# Antibody recognition of a MazG-like domain

A helical protein surface poses a mixed chemical problem. Much of its backbone is already hydrogen-bonded internally, and its exposed hydrocarbon lies among polar and charged groups that are costly to remove from water. An antibody Fv faced such a site on an NTP pyrophosphohydrolase MazG-like domain-containing protein.

Target sequence: MDRGPSRSLASLQNLFREVYISRDLSRGADRTLLWLASELGELADAYLKRDTRSMREEAADVFAWLCSFCNVVGIDLEEAVMQKYGNGCPRCSSSPCRCPMV

Starting Fv: VH: QVQLVQSGAEVKKPGSSVKVSCKASGYFFRGYVISWVRQAPGQGLEYLGYIYPLFSYTNYNDKFKGRVTITADKSTSTAYMELSSLRSEDTAVYYCARNNSYTDGLGLDVWGQGTMVTVSS VL: DVVMTQSPLSLPVTLGQPASISCRSSQSLVDGFGYNALYWFQQRPGQSPRRLIYKASNRDSGVPDRFSGSGSGTDFTLKISRVEAEDVGVYYCMQTFKEPLTFGQGTKLEIK

In silico complex, binder last:
């Protein structure tokens, strides 16, 4: 399948920005966060029902809402991830993580 | 403490252009939308468009048919609105206004003082 | 475009009496969580507009509690429980549900 110009986290976030930014700005960050939480519930429901098609779709939707939220509040998600996790686990600095099992 | 300070009044001839500035202070400029609204003498409020400076994303009211251009200079925390091909009916006070997209969406929570633009021959 | 219609356009009121301004939109402004993209502004003579109410019913900080907003969907109301001399000006509703942002025509409040 054609993957387009880039598959980086930043390019995916930009994709959702191009599609949704005006609607997201009008809705505002607090409402966008509520929709994200609602979508996470949909993913959980799909999981409990073992509905793998729905799980895939809901996971994509959860990610899309997270990007929408980040676009409204001005978070570059890839930069945030790399800042926190770019040198391995943020607690022990290892990759793989050496922290005790949770 | 949030402030929007606009440039001074302008007198323009038909067919020319005007560029009004809006300098922001007291908040993180790049993260908030700036909208432009005008008010002809004795008339109501009319939306022109907005810019989201972080991404340089603009939205325009189609009524102005490409005559309006909104820009931002992030280094000076200043938004600009340029209206071209001026006509006498463009005589108005032009306002910039901020949107607090965290809670209010595009709700115009803080306004500049306005800039009178007079178009006369 | 979403058309915003205010009534009345002129509202003479006796000091101390209530005032009510209606705003109707050409389409529903309510979202899936029951919030309305409807805002009220006051413009005193010679001044910039000032926001009073956001999302139909939420009063901004520093706005007196004699101002209240209500309504949902297409019909909205701004009420002033006791009009004071400082309330003279023009009141506008605005919607942000659909681009372009649009305002009502304004309601001029005057003291009799």
């Amino acid at each position: 399948m054609d993957r387009g110009p880039s598959r980086s986290l930043a390019s995916l976030q930009n994709l959702f920005r191009e599609v949704y930014i005006s609607r997201d700005l009008s809705r505002g960050a607090d409402r966008t966060l509520l929709w994200l939480a609602s979508e996470l519930g949909e993913l959980a429901d799909a999981y409990l029902k073992r509905d793998t098609r729905s799980m895939r779709e809901e996971a994509a939707d959860v990610f899309a809402w997270l990007c929408s939220f980040c676009n409204v509040v001005g978070i570059d998600l890839e930069e945030a991830v790399m800042q926190k996790y770019g040198n391995g686990c943020p607690r022990c600095s290892s990759s793989p993580c050496r922290c005790p099992m949770v | 403490q949030v402030q929007l300070v606009q440039s001074g009044a302008e007198v323009k001839k038909p067919g020319s252009s005007v560029k009004v500035s809006c300098k922001a202070s007291g908040y993180f400029f790049r993260g908030y939308v700036i909208s432009w609204v005008r008010q002809a003498p004795g008339q109501g409020l009319e939306y022109l468009g907005y810019i989201y400076p972080l991404f340089s994303y603009t939205n325009y009211n189609d009524k102005f048919k490409g005559r309006v251009t909104i820009t931002a200079d992030k280094s000076t925390s200043t938004a600009y609105m340029e209206l071209s091909s001026l006509r006498s009916e463009d005589t108005a006070v032009y306002y910039c206004a901020r949107n607090n997209s965290y809670t209010d969406g595009l709700g115009l929570d803080v306004w500049g003082q306005g800039t009178m633009v007079t178009v006369s021959s | 475009d979403v058309v915003m219609t205010q009534s009345p356009l002129s509202l003479p009121v006796t000091l101390g009496q209530p005032a009510s301004i209606s705003c109707r939109s050409s389409q529903s402004l309510v979202d899936g969580f029951g919030y309305n993209a409807l805002y009220w502004f006051q413009q005193r003579p010679g001044q910039s507009p000032r926001r009073l109410i956001y999302k139909a019913s939420n009063r901004d900080s520093g706005v007196p509690d004699r101002f209240s907003g209500s309504g949902s969907g297409t019909d909205f109301t701004l009420k002033i429980s006791r009009v004071e001399a400082e309330d003279v000006g023009v009141y506008y509703c605005m919607q942000t549900f659909k681009e372009p942002l649009t305002f009502g025509q304004g309601t001029k409040l005057e003291i009799k």

Nothing was measured at the bench: all structures and effects on binding were computed. The prefixes H: and L: mark the antibody's heavy and light chains, and unprefixed residues belong to the target. Numbering is sequential along each chain. Each variant was compared with its parent, the best design up to that point.

In the starting model, H:Val33, H:Tyr50, H:Tyr52 and H:Leu106 gathered around target Leu25. The CDR-H2 loop also reached Arg17, Ile21, Asn71, Val72 and Gly74, while the CDR-H3 backbone paired with that of Ala29 and Asp30. The light chain met Ser26, Asp30, Arg31, Leu34 and Trp35.

Variant 1. Substitution of H:glycine 105 to isoleucine was predicted to weaken binding. This CDR-H3 glycine had only grazed Leu25, Ser26 and Gly28. The variant could not be placed reliably on the target, so its contacts were unknown. A branched side chain may have crowded the approach or altered the loop's shape. Glycine was kept.

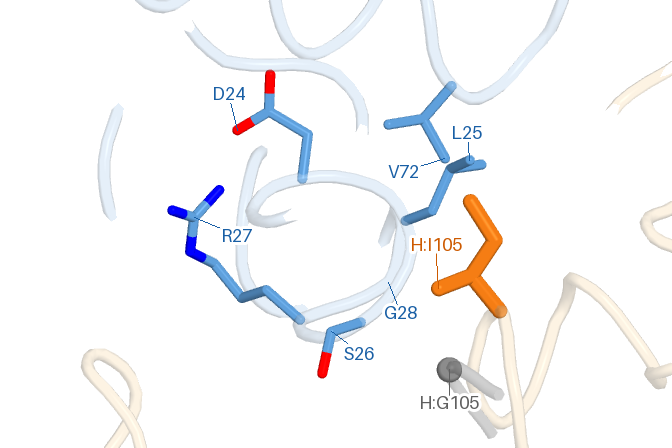
H:glycine 105 (gray) to isoleucine (orange), with the variant overlaid on the parent's pose and target Asp24 through Gly28 and Val72 in blue. In every panel, a dashed line is a polar contact in that particular model; the description keeps to bonds found in a majority of the models.

Variant 2. With L:phenylalanine 33 changed to serine, predicted binding was reduced. The ring, in CDR-L1, had rested against Leu34 and Trp35. No dependable arrangement emerged for the variant, but a small hydroxyl side chain would presumably have covered this hydrophobic patch poorly. The parent was retained.

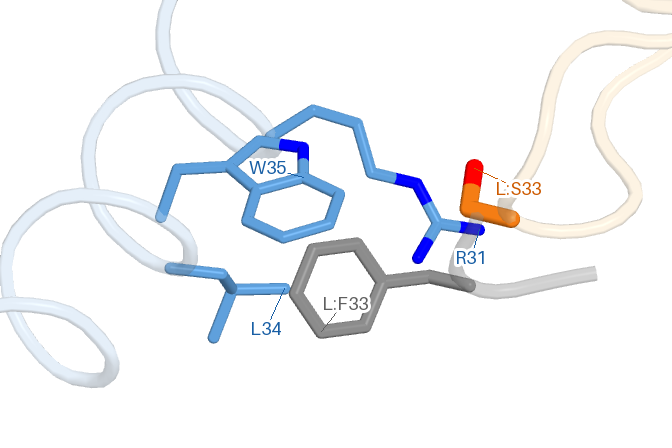
L:phenylalanine 33 to serine, beside target Arg31, Leu34 and Trp35.

Variant 3. On changing H:tyrosine 102 to leucine, the modelled interface deteriorated. This CDR-H3 tyrosine had lain against Val73 and formed a main-chain hydrogen bond with the backbone of Asp30. The variant's binding geometry was uncertain, although the result suggested that hydrophobicity alone could not replace the phenolic ring. Tyrosine stayed.

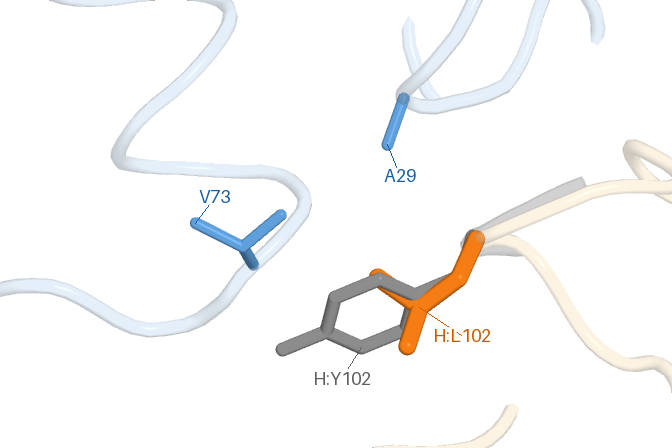
H:tyrosine 102 to leucine, with target Ala29 and Val73.

Variant 4. Changing L:phenylalanine 33 to methionine left predicted binding essentially unchanged. Whether methionine took over the contacts with Leu34 and Trp35 was unclear, because the complex was not modelled with confidence. Set beside serine, it suggested that nonpolar bulk mattered more here than aromaticity. The substitution was not adopted.

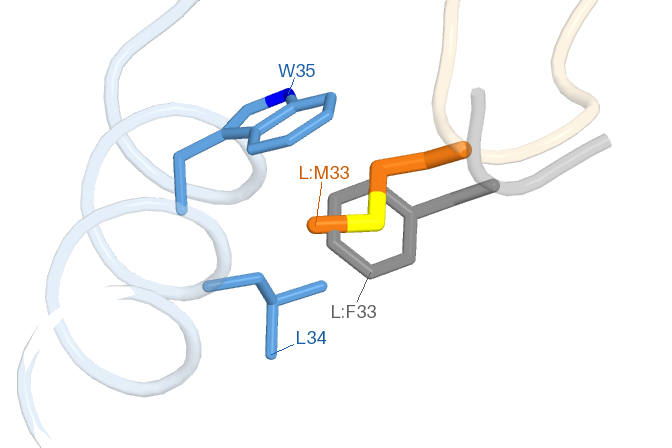
L:phenylalanine 33 to methionine, next to target Leu34 and Trp35.

Variant 5. H:leucine 54 to arginine and H:phenylalanine 55 to tyrosine were introduced together in CDR-H2, and the variant was predicted to bind far more tightly. Arginine lay against Gly74, as leucine had. Tyrosine preserved the ring's contacts with Arg17 and Asn71 and added a hydrogen bond to the Asn71 backbone, something its hydroxyl was well suited to do. Nearby, H:Tyr52 lost its own bond to that backbone, and H:Tyr50 gained one to Ser22. Arginine may also have suited a partly exposed position, since it offers a hydrocarbon stem with a water-compatible tip. The gain could not be assigned to either substitution alone, and both passed into the new parent.

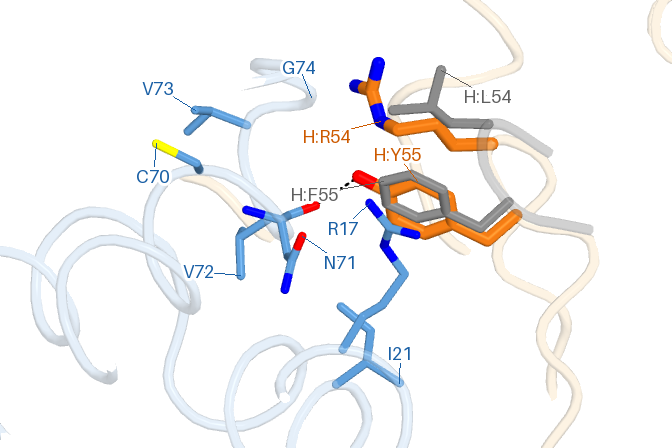
H:leucine 54 to arginine and H:phenylalanine 55 to tyrosine, with target Arg17, Ile21 and Cys70 through Gly74.

Variant 6. Substitution of H:arginine 54 to tyrosine greatly reduced predicted binding. Tyrosine still touched Gly74 and even formed a hydrogen bond to its backbone. However, the bond to the Asn71 backbone shifted from H:Tyr55 back to H:Tyr52. The rigid ring may have disturbed its neighbour, or the lost positive charge may have mattered. In either case the new hydrogen bond did not compensate, and arginine was kept.

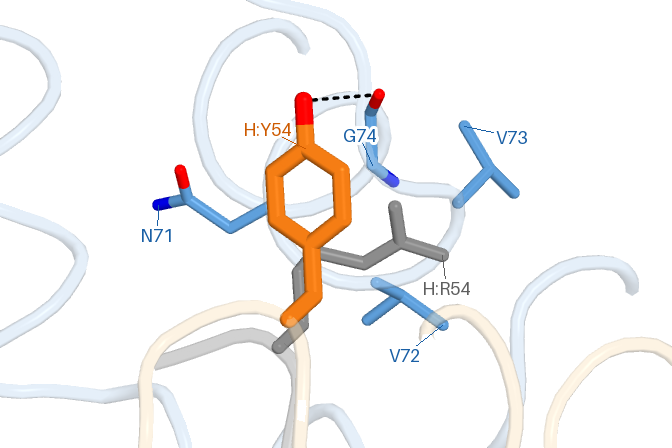
H:arginine 54 to tyrosine, alongside target Asn71 through Gly74.

Variant 7. The variant carrying H:tyrosine 102 to lysine was predicted to bind more weakly. Lysine maintained the backbone pairing with Asp30 and extended it to Ala29, but the contact with Val73 disappeared. Main-chain bonds apparently could not make up for the ring's packing, and the parent stood.

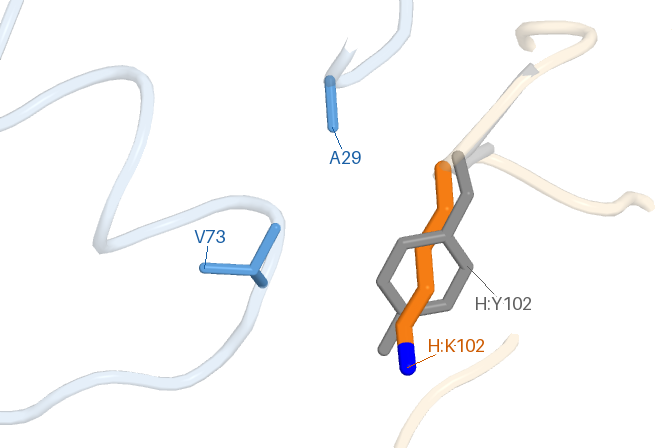
H:tyrosine 102 to lysine, shown with target Ala29 and Val73.

Variant 8. When H:tyrosine 55 was changed to aspartate, the modelled interface deteriorated sharply. A carboxylate might have seemed a natural partner for Arg17, but tyrosine had supplied a broad surface against Arg17 and Asn71, as well as the bond to the Asn71 backbone. Aspartate is short, costly to desolvate and normally unable to donate a side-chain hydrogen bond. These were plausible causes, though no trustworthy structure was available to check them. Tyrosine was retained.

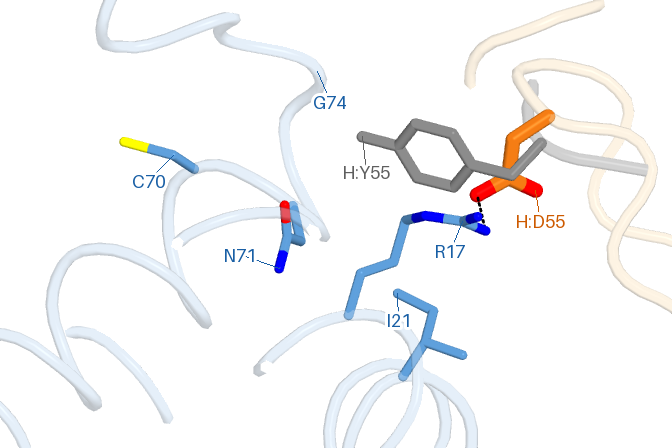
H:tyrosine 55 to aspartate, among target Arg17, Ile21, Cys70, Asn71 and Gly74.

Variant 9. Changing H:tyrosine 50 to arginine was predicted to weaken binding severely. In the parent, this CDR-H2 residue had flanked Leu25 and hydrogen-bonded to Ser22. The variant's placement was unresolved, but a charged group would probably have been a poor neighbour for the leucine. The substitution was discarded.

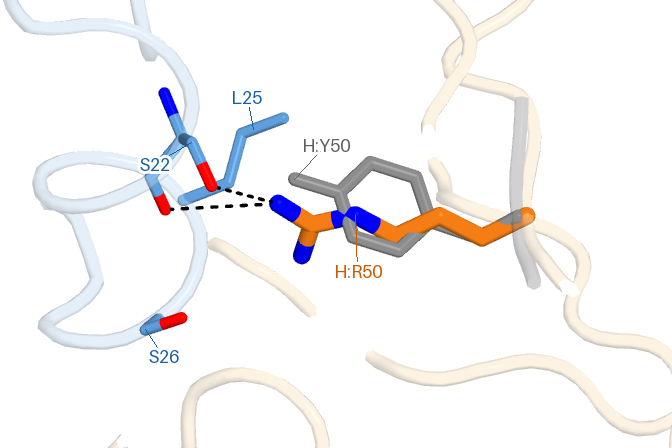
H:tyrosine 50 to arginine, near target Ser22, Leu25 and Ser26.

Variant 10. With H:tyrosine 52 changed to methionine, the antibody was predicted to bind far more weakly. The tyrosine, also in CDR-H2, had pressed against Leu25 and bonded to the Val72 backbone. Methionine gave no reliable complex. It removed both the ring and the hydroxyl, so this variant alone could not show which loss mattered. The parent remained in place.

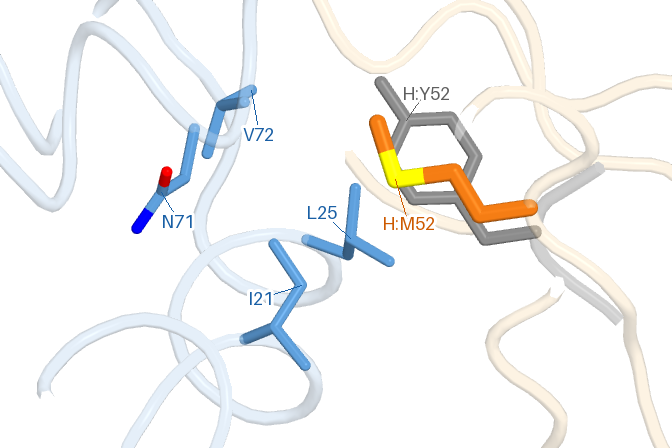
H:tyrosine 52 to methionine, with target Ile21, Leu25, Asn71 and Val72.

Variant 11. Substitution of H:tyrosine 102 to serine reduced predicted binding. Serine merely brushed Ala29 and Asp30, without the former backbone bond or the contact with Val73, and H:Tyr50 lost its bond to Ser22. Aliphatic, cationic and small polar replacements had now each fallen short, suggesting that the ring both covered Val73 and helped to seat the loop. Tyrosine was again kept.

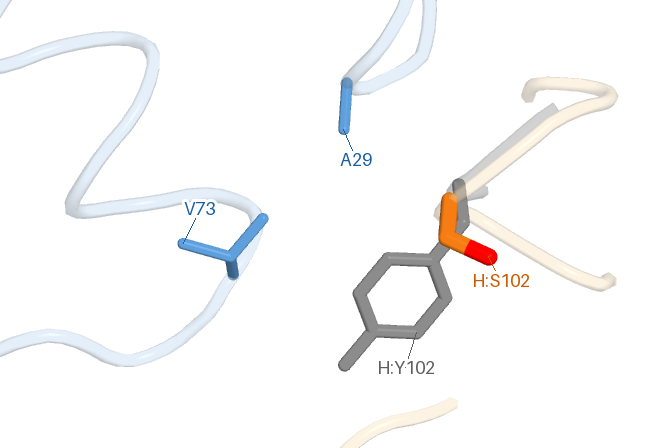
H:tyrosine 102 to serine, opposite target Ala29 and Val73.

Variant 12. After the change of H:leucine 106 to tryptophan in CDR-H3, the modelled interface deteriorated. The indole contacted Leu25 and Ser26, as leucine had, but H:Tyr50 no longer reached Leu25. The larger residue seemed to have displaced a neighbour without finding a new partner. Leucine stayed.

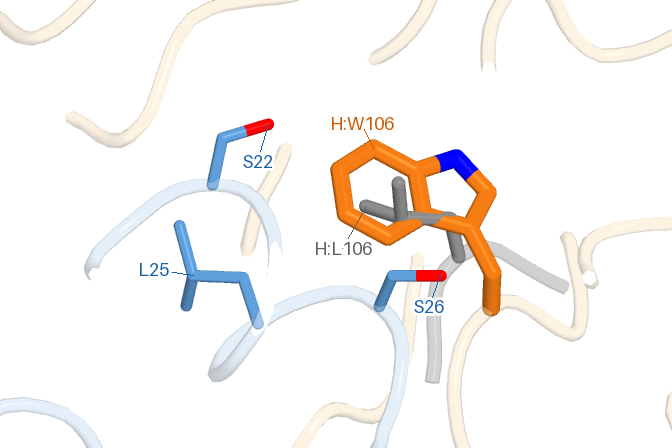
H:leucine 106 to tryptophan, beside target Ser22, Leu25 and Ser26.

Variant 13. Changing H:tyrosine 52 to phenylalanine was predicted to strengthen binding. The ring remained against Leu25, while the hydrogen bond to the Val72 backbone was lost. Together with the methionine result, this pointed to the ring as the useful feature. The hydroxyl may have cost more to remove from water than its bond repaid. This variant became the parent.

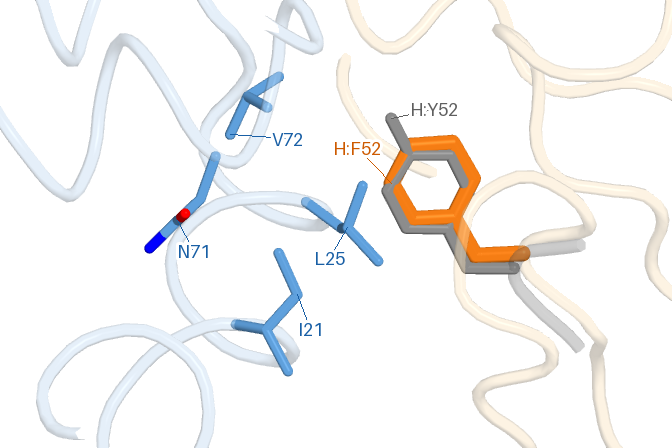
H:tyrosine 52 to phenylalanine, with target Ile21, Leu25, Asn71 and Val72.

Variant 14. With H:glycine 105 changed to serine, predicted binding was greatly reduced. Glycine had skimmed the stretch from Leu25 to Gly28. Serine made no persistent contact with the target, and H:Tyr102 lost its backbone bond to Asp30. As with isoleucine, the likely explanation was that the loop needed glycine's small size or conformational freedom to lie close to the target. Glycine was retained.

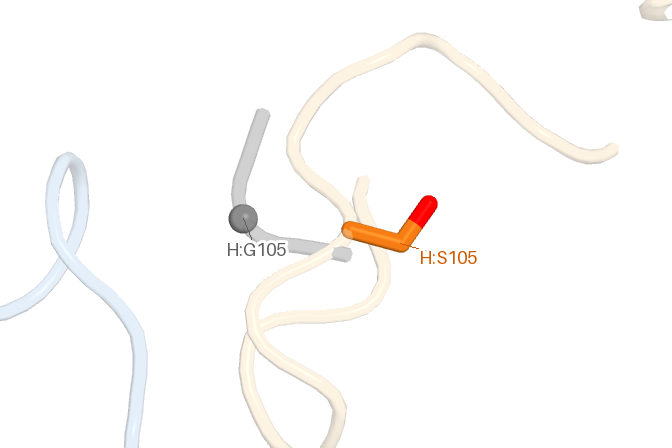
H:glycine 105 to serine, with the parent overlaid on the variant's pose and no target residue near enough to be drawn.

Variant 15. On substitution of H:serine 101 to isoleucine in CDR-H3, the modelled interface improved. The backbone hydrogen bond with Ala29 survived, and the new side chain reached both Leu25 and Val72. Isoleucine appeared to fill a nonpolar space that serine had left unused. The substitution was carried forward.

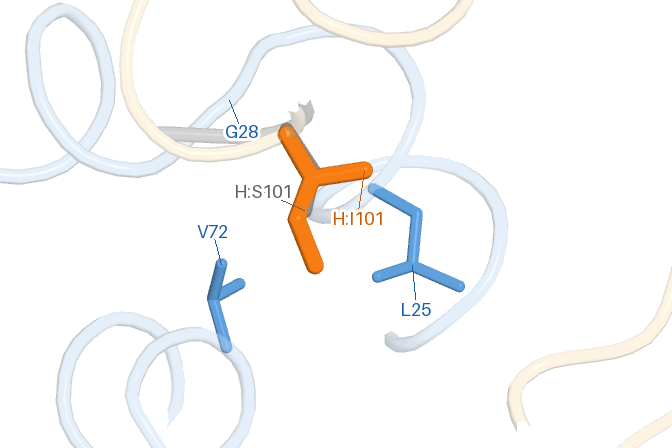
H:serine 101 to isoleucine, among target Leu25, Gly28 and Val72.

Variant 15 was the best design overall and was predicted to bind far more tightly than the starting Fv. Its interface was modelled with confidence, and it differed from the start by H:Phe52, H:Arg54, H:Tyr55 and H:Ile101.

Final Fv: VH: QVQLVQSGAEVKKPGSSVKVSCKASGYFFRGYVISWVRQAPGQGLEYLGYIFPRYSYTNYNDKFKGRVTITADKSTSTAYMELSSLRSEDTAVYYCARNNIYTDGLGLDVWGQGTMVTVSS VL: DVVMTQSPLSLPVTLGQPASISCRSSQSLVDGFGYNALYWFQQRPGQSPRRLIYKASNRDSGVPDRFSGSGSGTDFTLKISRVEAEDVGVYYCMQTFKEPLTFGQGTKLEIK

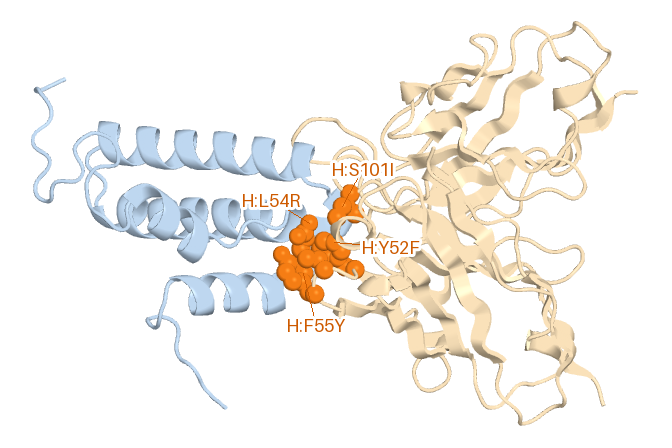
The final complex, with the target pale blue, the antibody pale orange and the side chains that differ from the start as orange spheres.

The predictions favored a closely fitted nonpolar enclosure for target Leu25, built from H:Val33, H:Tyr50, H:Phe52, H:Ile101 and H:Leu106. Within it, they preferred a ring without a hydroxyl at H:52, a branched hydrocarbon at H:101 and moderate bulk at H:106. Beside it, they favored the combination of H:Arg54 against Gly74 and H:Tyr55 against Arg17 and Asn71. CDR-H3 fared best with glycine at H:105, tyrosine at H:102 over Val73, and its backbone paired with Ala29 and Asp30. At L:33, which faced Leu34 and Trp35, either phenylalanine or methionine served.

The predictions disfavored arginine at H:50, aspartate at H:55, tyrosine at H:54, tryptophan at H:106 and serine at L:33, as well as loss of the ring at H:52 or H:102 and addition of a side chain at H:105. An extra hydrogen bond was a poor guide by itself, because its predicted value depended on what happened to the packing and bonding around it.